Side-chain swaps in a nanobody against a stress-response A/B barrel protein

The target was a stress-response A/B barrel domain-containing protein from Bacteroidota.

Target sequence: MIKHIVIWKFHESANGKTKAENIAEAVKRLLAMEGRIPGLLKIECGENITFNEAYWDLALYTEFDTENSLRIYETHPVHEEVKKCLALVRDKRVALDYMV

Starting nanobody, numbered sequentially along the chain: QVQLQESGGGLVQPGGSLRLSCAASGSTISDYLLGWYRQAPGKQRELVAAILGDSFIIYADSVKGRFTISRDNAKNTVYLQMNSLKPEDTAVYYCTAIEFDTNPQYWGQGTQVTVSS

Folding the sequences together gives this model.
């Protein structure tokens, strides 16, 4: 089983919306991937509840059955559409993959 | 491009403690995801702990409550405090740093930790 965690900082405003509005839209789009990508076993989003400019704003937690399923996810059309939307509003992104 | 160098490994008795350090050079690591992985002979490299900023911290279940990851941005250094060490913790420990956006991952050379009586 592979855990894939992605963490973002968002711009204070982007795409004509505030940070809070852009985070809410991102959460909606990310959770909508559930059930649409083979091998994606679990998906959760968590907004950072502590406000500090050193803190990152949003975390995505996903689990995949195999490394191959994660590779398919990375280029899957459903994921690519969400990635394009996030690119308009996020400032920074980092990801961590690890086996359990 | 980031160069990472681990130190602090060695031989320790079960129940003992070690503190690993990882010094980074080439870039400041303040916005990087920092972590420790370990690899025992014949096993895959596994995550031990990771930290991003000062609020996102992950531990492997096998080390929770015993190991603590921390960072000192002024020294461009990440630490792993390892307490209550067990023979099962014997491995080469690798420092890693993941840069934001393009997500390249950098690795140190590793430091051996041996827990044996």
């Amino acid at each position: 089983m592979i855990k894939h965690i992605v963490i973002w900082k968002f711009h204070e405003s982007a795409n004509g919306k505030t940070k809070a509005e852009n985070i809410a839209e991102a959460v909606k789009r990310l959770l909508a991937m559930e059930g649409r990508i083979p091998g994606l076993l679990k998906i959760e989003c968590g907004e950072n509840i502590t406000f500090n400019e050193a803190y990152w704003d949003l975390a995505l937690y996903t689990e995949f059955d195999t490394e191959n399923s994660l590779r398919i996810y990375e280029t899957h059309p459903v994921h690519e559409e969400v990635k394009k939307c996030l690119a308009l509003v996020r400032d920074k992104r980092v990801a961590l993959d690890y086996m359990v | 491009q980031v160069q990472l160098q681990e130190s602090g490994g060695g031989l320790v008795q079960p129940g003992g403690s070690l503190r690993l350090s990882c010094a980074a050079s080439g870039s400041t690591i303040s916005d990087y995801l920092l972590g420790w992985y370990r690899q025992a002979p014949g096993k895959q490299r596994e995550l031990v702990a990771a930290i991003l900023g000062d609020s996102f911290i992950i531990y492997a279940d096998s080390v929770k409550g015993r190991f603590t990851i921390s960072r000192d941005n002024a020294k461009n250094t990440v630490y792993l405090q390892m307490n209550s060490l067990k023979p099962e913790d014997t491995a080469v420990y690798y420092c890693t740093a993941i840069e934001f956006d393009t997500n390249p991952q950098y690795w140190g050379q590793g430091t051996q930790v041996t827990v044996s009586s």

All structures and binding effects below were computed, and none was measured.

1. The first mutant was D54E+F100V. In the starting nanobody, Asp54 of CDR2 lay against target Tyr55, and Phe100 of CDR3 against target Lys92. All told, the mutant was predicted to bind more strongly, and it became the running best. Val100 touched target Trp56 as well as Lys92, while Glu54 only grazed target Tyr55. Binder Tyr37 and Asp101 gained contact with target Leu96 and Lys92, respectively, but binder Asp31 lost its salt bridges to target Lys9 and Lys92, and binder Phe56 left target Trp56. The compact valine may have fitted better, though neither swap was tested alone.

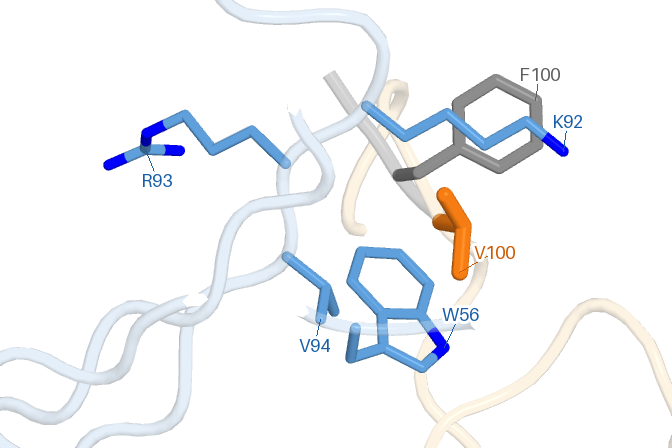
F100V beside target Trp56, Lys92 and Val94, with the old side chain gray, the new one orange and target residues blue. Only one of the repeated predictions is pictured each time, with dashes for its possible hydrogen bonds; the text follows the consensus of the predictions, so the two can differ.

2. F56L+I58F changed CDR2, where Phe56 rested on target Ile7 and Ala59, and Ile58 on target Ile5. The pair was computed to be strongly unfavorable for binding and was dropped. Leu56 kept only target Ile7, while Phe58 reached target Ile5 and Ile7. Both stayed hydrophobic, suggesting that the placement of the ring mattered on these strands.

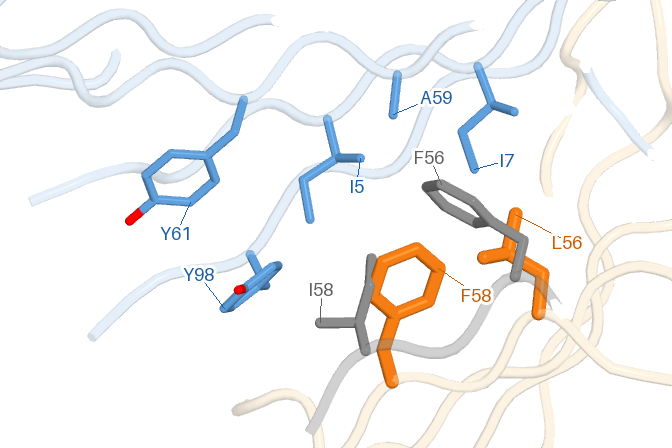
F56L+I58F with target Ile5, Ile7, Ala59, Tyr61 and Tyr98.

3. F56I+I98F replaced the same Phe56 along with CDR3 Ile98, which sat on target Val94 and Leu96. The change sharply decreased the binder's predicted affinity and was discarded. No reliable bound structure emerged. Removing a ring at one site or adding one at the other could have spoiled the fit.

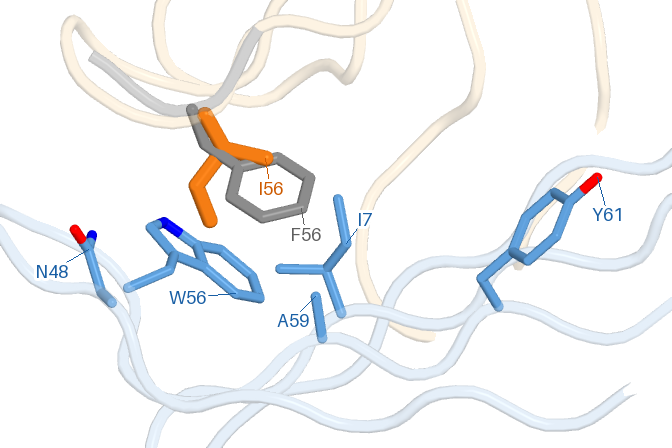
F56I with target Ile7, Trp56, Ala59 and Tyr61.

4. L33F enlarged a CDR1 leucine that also lay on target Val94 and Leu96. Overall, the mutant was predicted to bind far more weakly, and the running best stood. It could not be placed on the target with confidence, so no contacts explained the loss. The ring may have been hard to accommodate in this background.

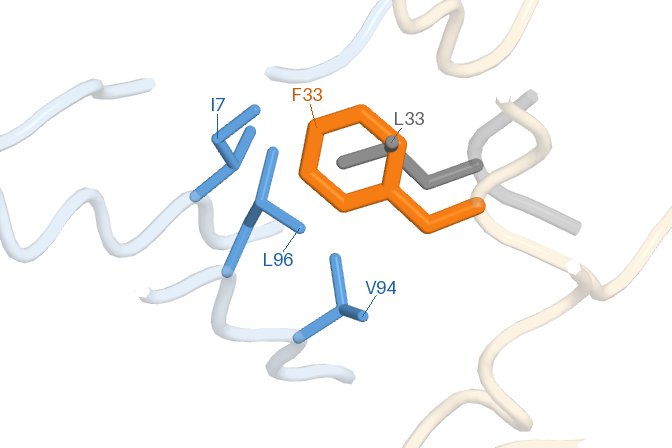
L33F with target Ile7, Val94 and Leu96.

5. D101E lengthened CDR3 Asp101, which formed a salt bridge with target Arg90, touched target Lys92 and hydrogen-bonded to the backbone of target Arg93. The swap was favorable for modelled binding and was carried forward. Glu101 kept the salt bridge and hydrogen bonds but left target Lys92, and binder Val100 gained contact with target Val94. The extra methylene perhaps let the acid reach its partners while the loop settled more comfortably.

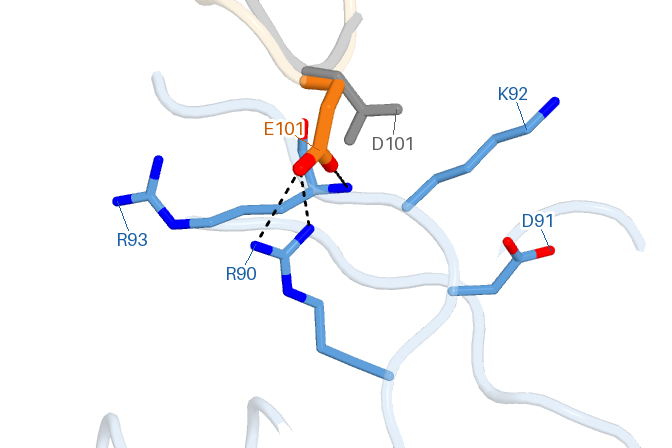
D101E with target Arg90, Asp91, Lys92 and Arg93.

6. T28S+L33F altered CDR1 at Thr28, which had no lasting target contact, and at Leu33, over target Val94 and Leu96. The change greatly lowered computed affinity and was not kept. Ser28 made no stable contact either. Phe33 added target Ile7 to the leucine's partners, and binder Phe56 gained target Ile5. The added hydrophobic contact did not explain the loss, unless it reflected crowding.

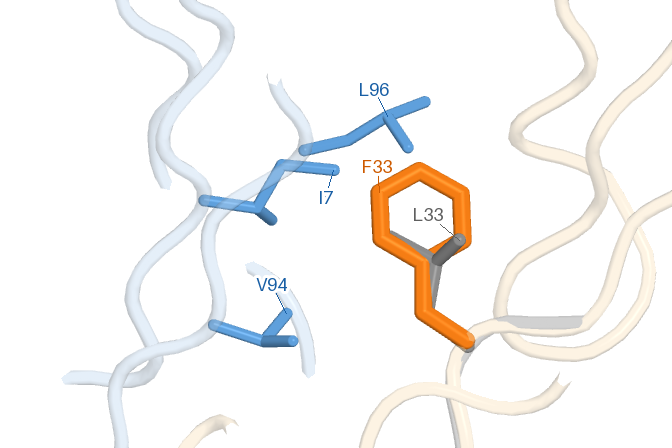
The L33F swap beside target Ile7, Val94 and Leu96.

7. L33F was tried alone, replacing the leucine over target Val94 and Leu96 with binder Glu101 now present. In sum, the mutant was expected to bind far more weakly than the running best, and it was set aside. Phe33 again extended to target Ile7, and framework Gln44 gained target Met99. The ring thus sufficed for a large loss in this background, without T28S.

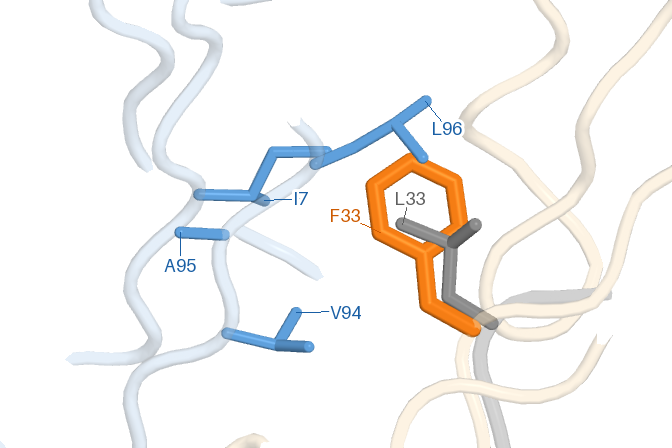
L33F with target Ile7, Val94, Ala95 and Leu96.

8. L33Y+L52K replaced Leu33, on target Val94 and Leu96, and CDR2 Leu52, on target Ile7, Trp56 and Val94. The pair was predicted to be highly unfavorable for binding and was dropped. The bound arrangement was uncertain. A hydroxyl and a charged amine would probably be costly to bury against this nonpolar patch.

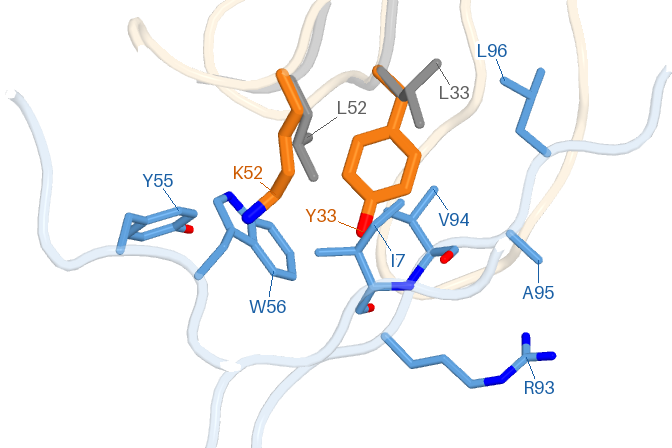
L33Y+L52K laid onto the earlier design's pose, with target Ile7, Trp56, Val94 and Leu96.

9. E99S shortened CDR3 Glu99, which only brushed target Val94. Within the binder, this change steeply decreased predicted affinity, so Glu99 stayed. No dependable complex was obtained, and so faint a contact did not account for the result. The glutamate may have supported the shape of its own loop.

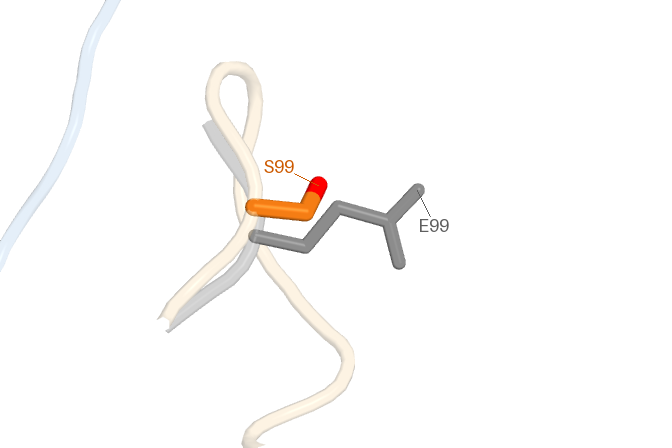
E99S, with no target residue near enough to be drawn.

10. P104K replaced CDR3 Pro104, which had no persistent contact with the target. All told, the mutant was modelled as binding more strongly and became the running best. Lys104 found no steady partner either, leaving the gain unexplained by contacts. A freer backbone or the added positive charge might have helped indirectly.

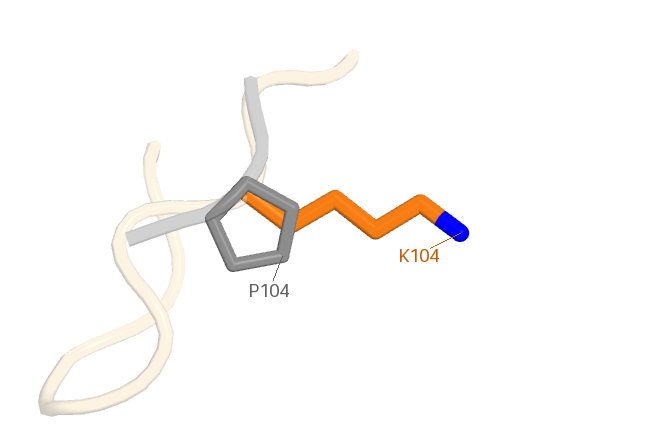
P104K, with no target residue close enough to appear.

11. S55N+I98F changed CDR2 Ser55, which grazed target Asn48, and CDR3 Ile98, on target Val94 and Leu96. The pair was very unfavorable for computed binding and was discarded. It gave no trustworthy bound structure. Both mutants containing I98F had now fared badly, hinting at limited room there, but neither isolated that swap.

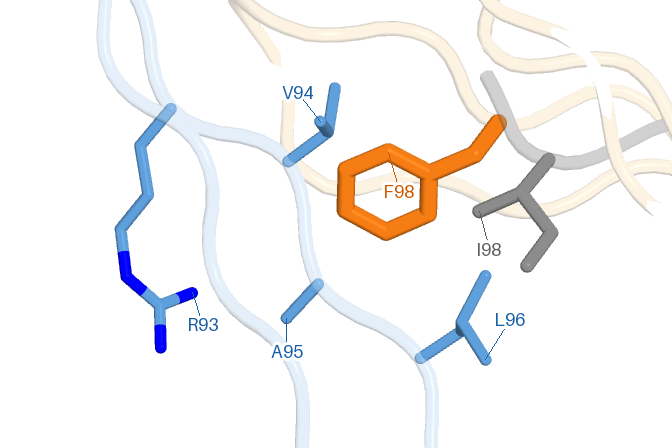
I98F with target Arg93, Val94, Ala95 and Leu96.

12. T28S+L33F was made again on the running best, where Thr28 still lacked a steady partner and Leu33 lay on target Val94 and Leu96. The change increased predicted affinity, and both swaps were carried forward. Ser28 remained unengaged, and Phe33 covered target Val94 and Leu96 without reaching Ile7. Binder Glu54 and Ser55 gained backbone hydrogen bonds to target Glu53, binder Phe56 gained target Ile5, and binder Tyr37 lost contact with target Tyr98. Only P104K distinguished this sequence from mutant 6, so it may have allowed a seating that accommodated the ring, though the contacts did not show how.

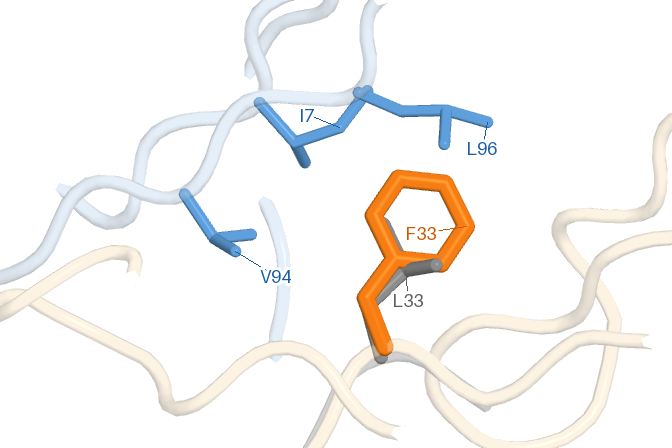
L33F next to target Ile7, Val94 and Leu96.

13. G53V+F56Y changed CDR2, where Gly53 skimmed target Glu53 and Trp56, and Phe56 now nestled among target Ile5, Ile7, Ile49 and Tyr61. Overall, the mutant was predicted to bind far more weakly and was dropped. Its position on the target was unresolved. Valine may have strained the loop, or the tyrosine hydroxyl may have been ill suited to its hydrophobic surroundings.

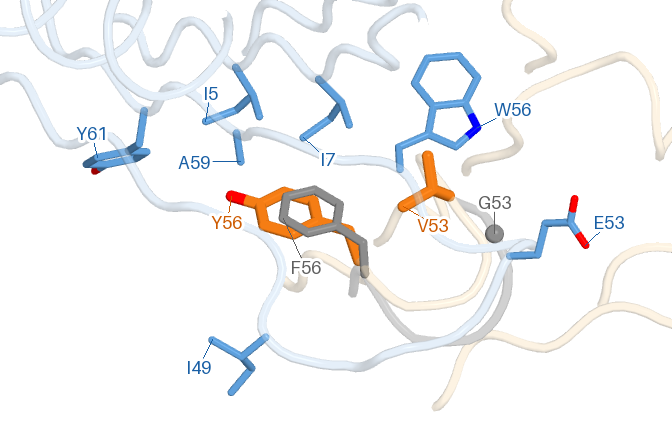
G53V+F56Y with target Ile5, Ile7, Ile49, Glu53, Trp56 and Tyr61.

14. L52I+G53D replaced Leu52, on target Ile7, Trp56 and Val94, and the lightly engaged Gly53 beside it. The pair was unfavorable for predicted binding, and the running best stood. Ile52 lost target Val94, while Asp53 touched target Tyr55 and hydrogen-bonded to the backbone of target Trp56. Binder Phe33, Leu47 and Ser55 gained target Ile7, Leu96 and Asn48, respectively. However, binder Glu54 and Ser55 lost their backbone hydrogen bonds to target Glu53, and Ser55 its bond to the backbone of target Asn52. The new contacts apparently did not repay those lost.

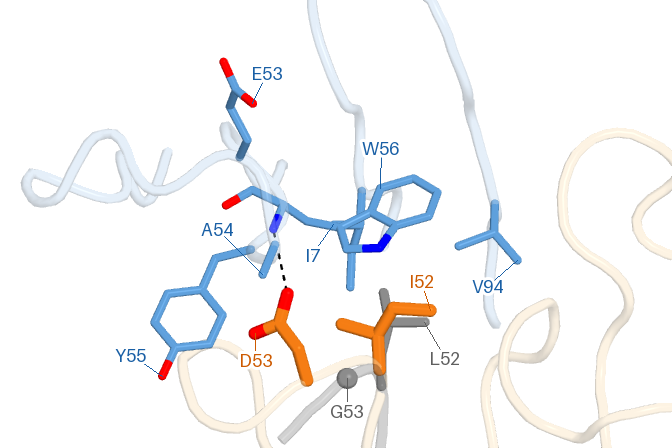
L52I+G53D with target Ile7, Glu53, Tyr55, Trp56 and Val94.

15. N103I replaced CDR3 Asn103, which lay against target Ala95 and hydrogen-bonded to its backbone. The swap greatly decreased modelled affinity and was not kept. No convincing complex formed in the prediction. An isoleucine side chain cannot hydrogen-bond, so the loss of the amide's link to the target strand was a likely cause.

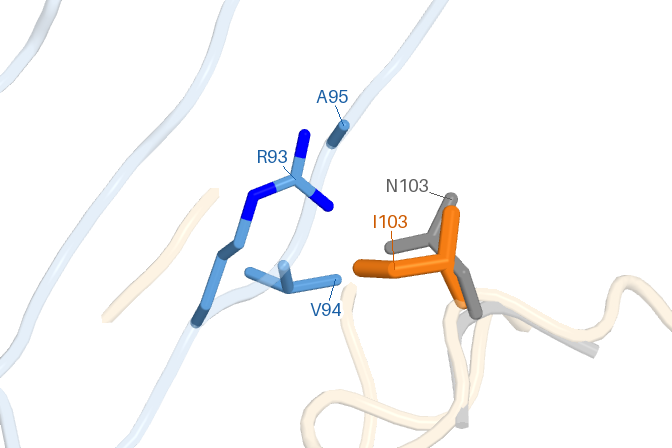
N103I laid onto the earlier design's pose, with target Arg93, Val94 and Ala95.

16. L52D+N103F changed Leu52, on target Ile7, Trp56 and Val94, and Asn103, at target Ala95. Taken as a whole, the mutant was expected to bind far more weakly and was discarded. Its contacts could not be assigned reliably. A charge on the hydrophobic patch and the missing amide were both plausible causes.

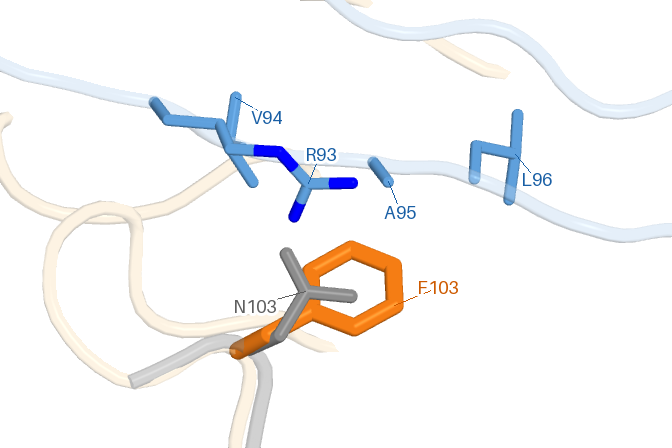
N103F laid onto the earlier design's pose, with target Val94, Ala95 and Leu96.

17. L52G+F56G removed the CDR2 side chains that together covered target Ile5, Ile7, Ile49, Trp56, Tyr61 and Val94. The pair was computed to be strongly unfavorable for binding and was dropped. No well-defined binding mode remained. The glycines probably gave up hydrophobic burial and loosened the loop.

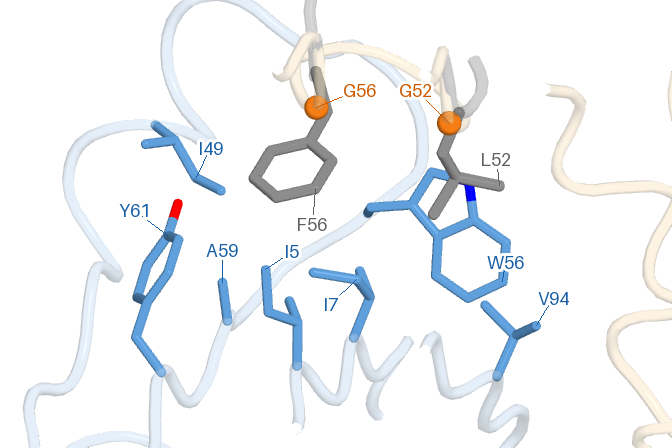
L52G+F56G laid onto the earlier design's pose, with target Ile5, Ile7, Trp56, Tyr61 and Val94.

18. G53S+E101D changed Gly53, near target Glu53 and Trp56, and Glu101, which held target Arg90 and the backbone of target Arg93. The change sharply reduced predicted affinity and was not kept. The bound geometry was uncertain. A cost for the shorter acid would agree with mutant 5, but the serine could also have contributed.

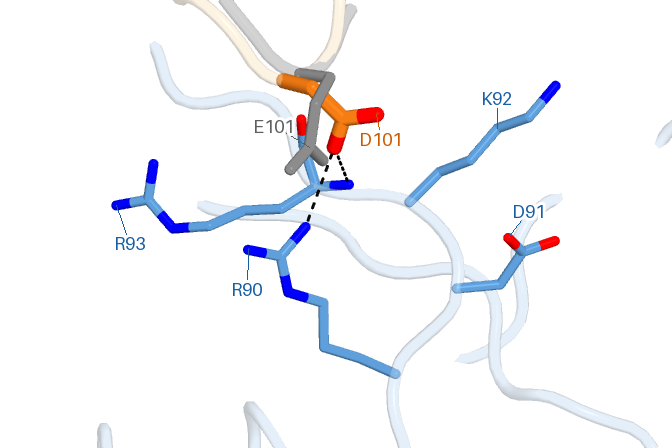
E101D with target Arg90, Asp91, Lys92 and Arg93.

The overall best was mutant 12, carrying T28S+L33F+D54E+F100V+D101E+P104K. It was predicted to bind far better than the starting nanobody, with a confidently modelled interface.

Final sequence: QVQLQESGGGLVQPGGSLRLSCAASGSSISDYFLGWYRQAPGKQRELVAAILGESFIIYADSVKGRFTISRDNAKNTVYLQMNSLKPEDTAVYYCTAIEVETNKQYWGQGTQVTVSS

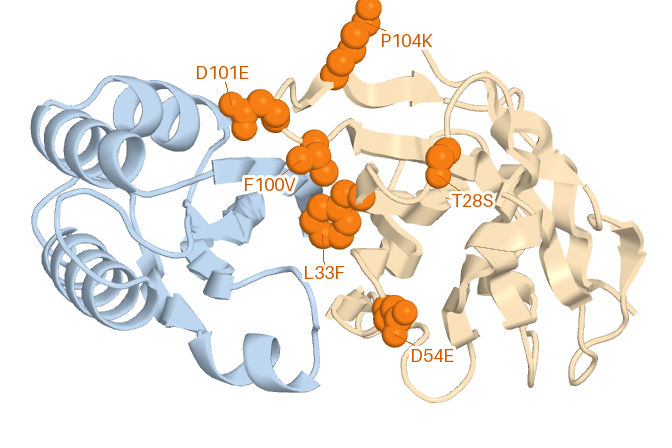
The whole final complex, with the target pale blue, the binder pale orange and side chains that differ from the start as orange spheres.

The predictions favored a binder that covered the target's strands with closely fitted hydrophobic side chains. Binder Phe33 and Ile98 lay over target Val94 and Leu96, Leu52 over target Ile7, Trp56 and Val94, and Phe56 among target Ile5, Ile7, Ile49 and Tyr61. Binder Leu47 and Ile58 covered target Tyr98, and the compact Val100 met target Trp56, Lys92 and Val94. The preferred size at binder position 33 depended on context: phenylalanine was favored only alongside both Ser28 and Lys104.

Around that core, the predictions favored polar anchors: glutamate over aspartate at binder position 101, for target Arg90 and the Arg93 backbone, and asparagine at 103, for the backbone of target Ala95. Framework Tyr37 bonded to the backbone of target Asp97, and binder Glu54 and Ser55 to target Glu53. The predictions argued against shortening binder Glu99 to serine or making Asn103 hydrophobic. They also disfavored replacing binder Leu52, Gly53 or Phe56, or putting a ring at 58 or 98, although that evidence came only from paired swaps.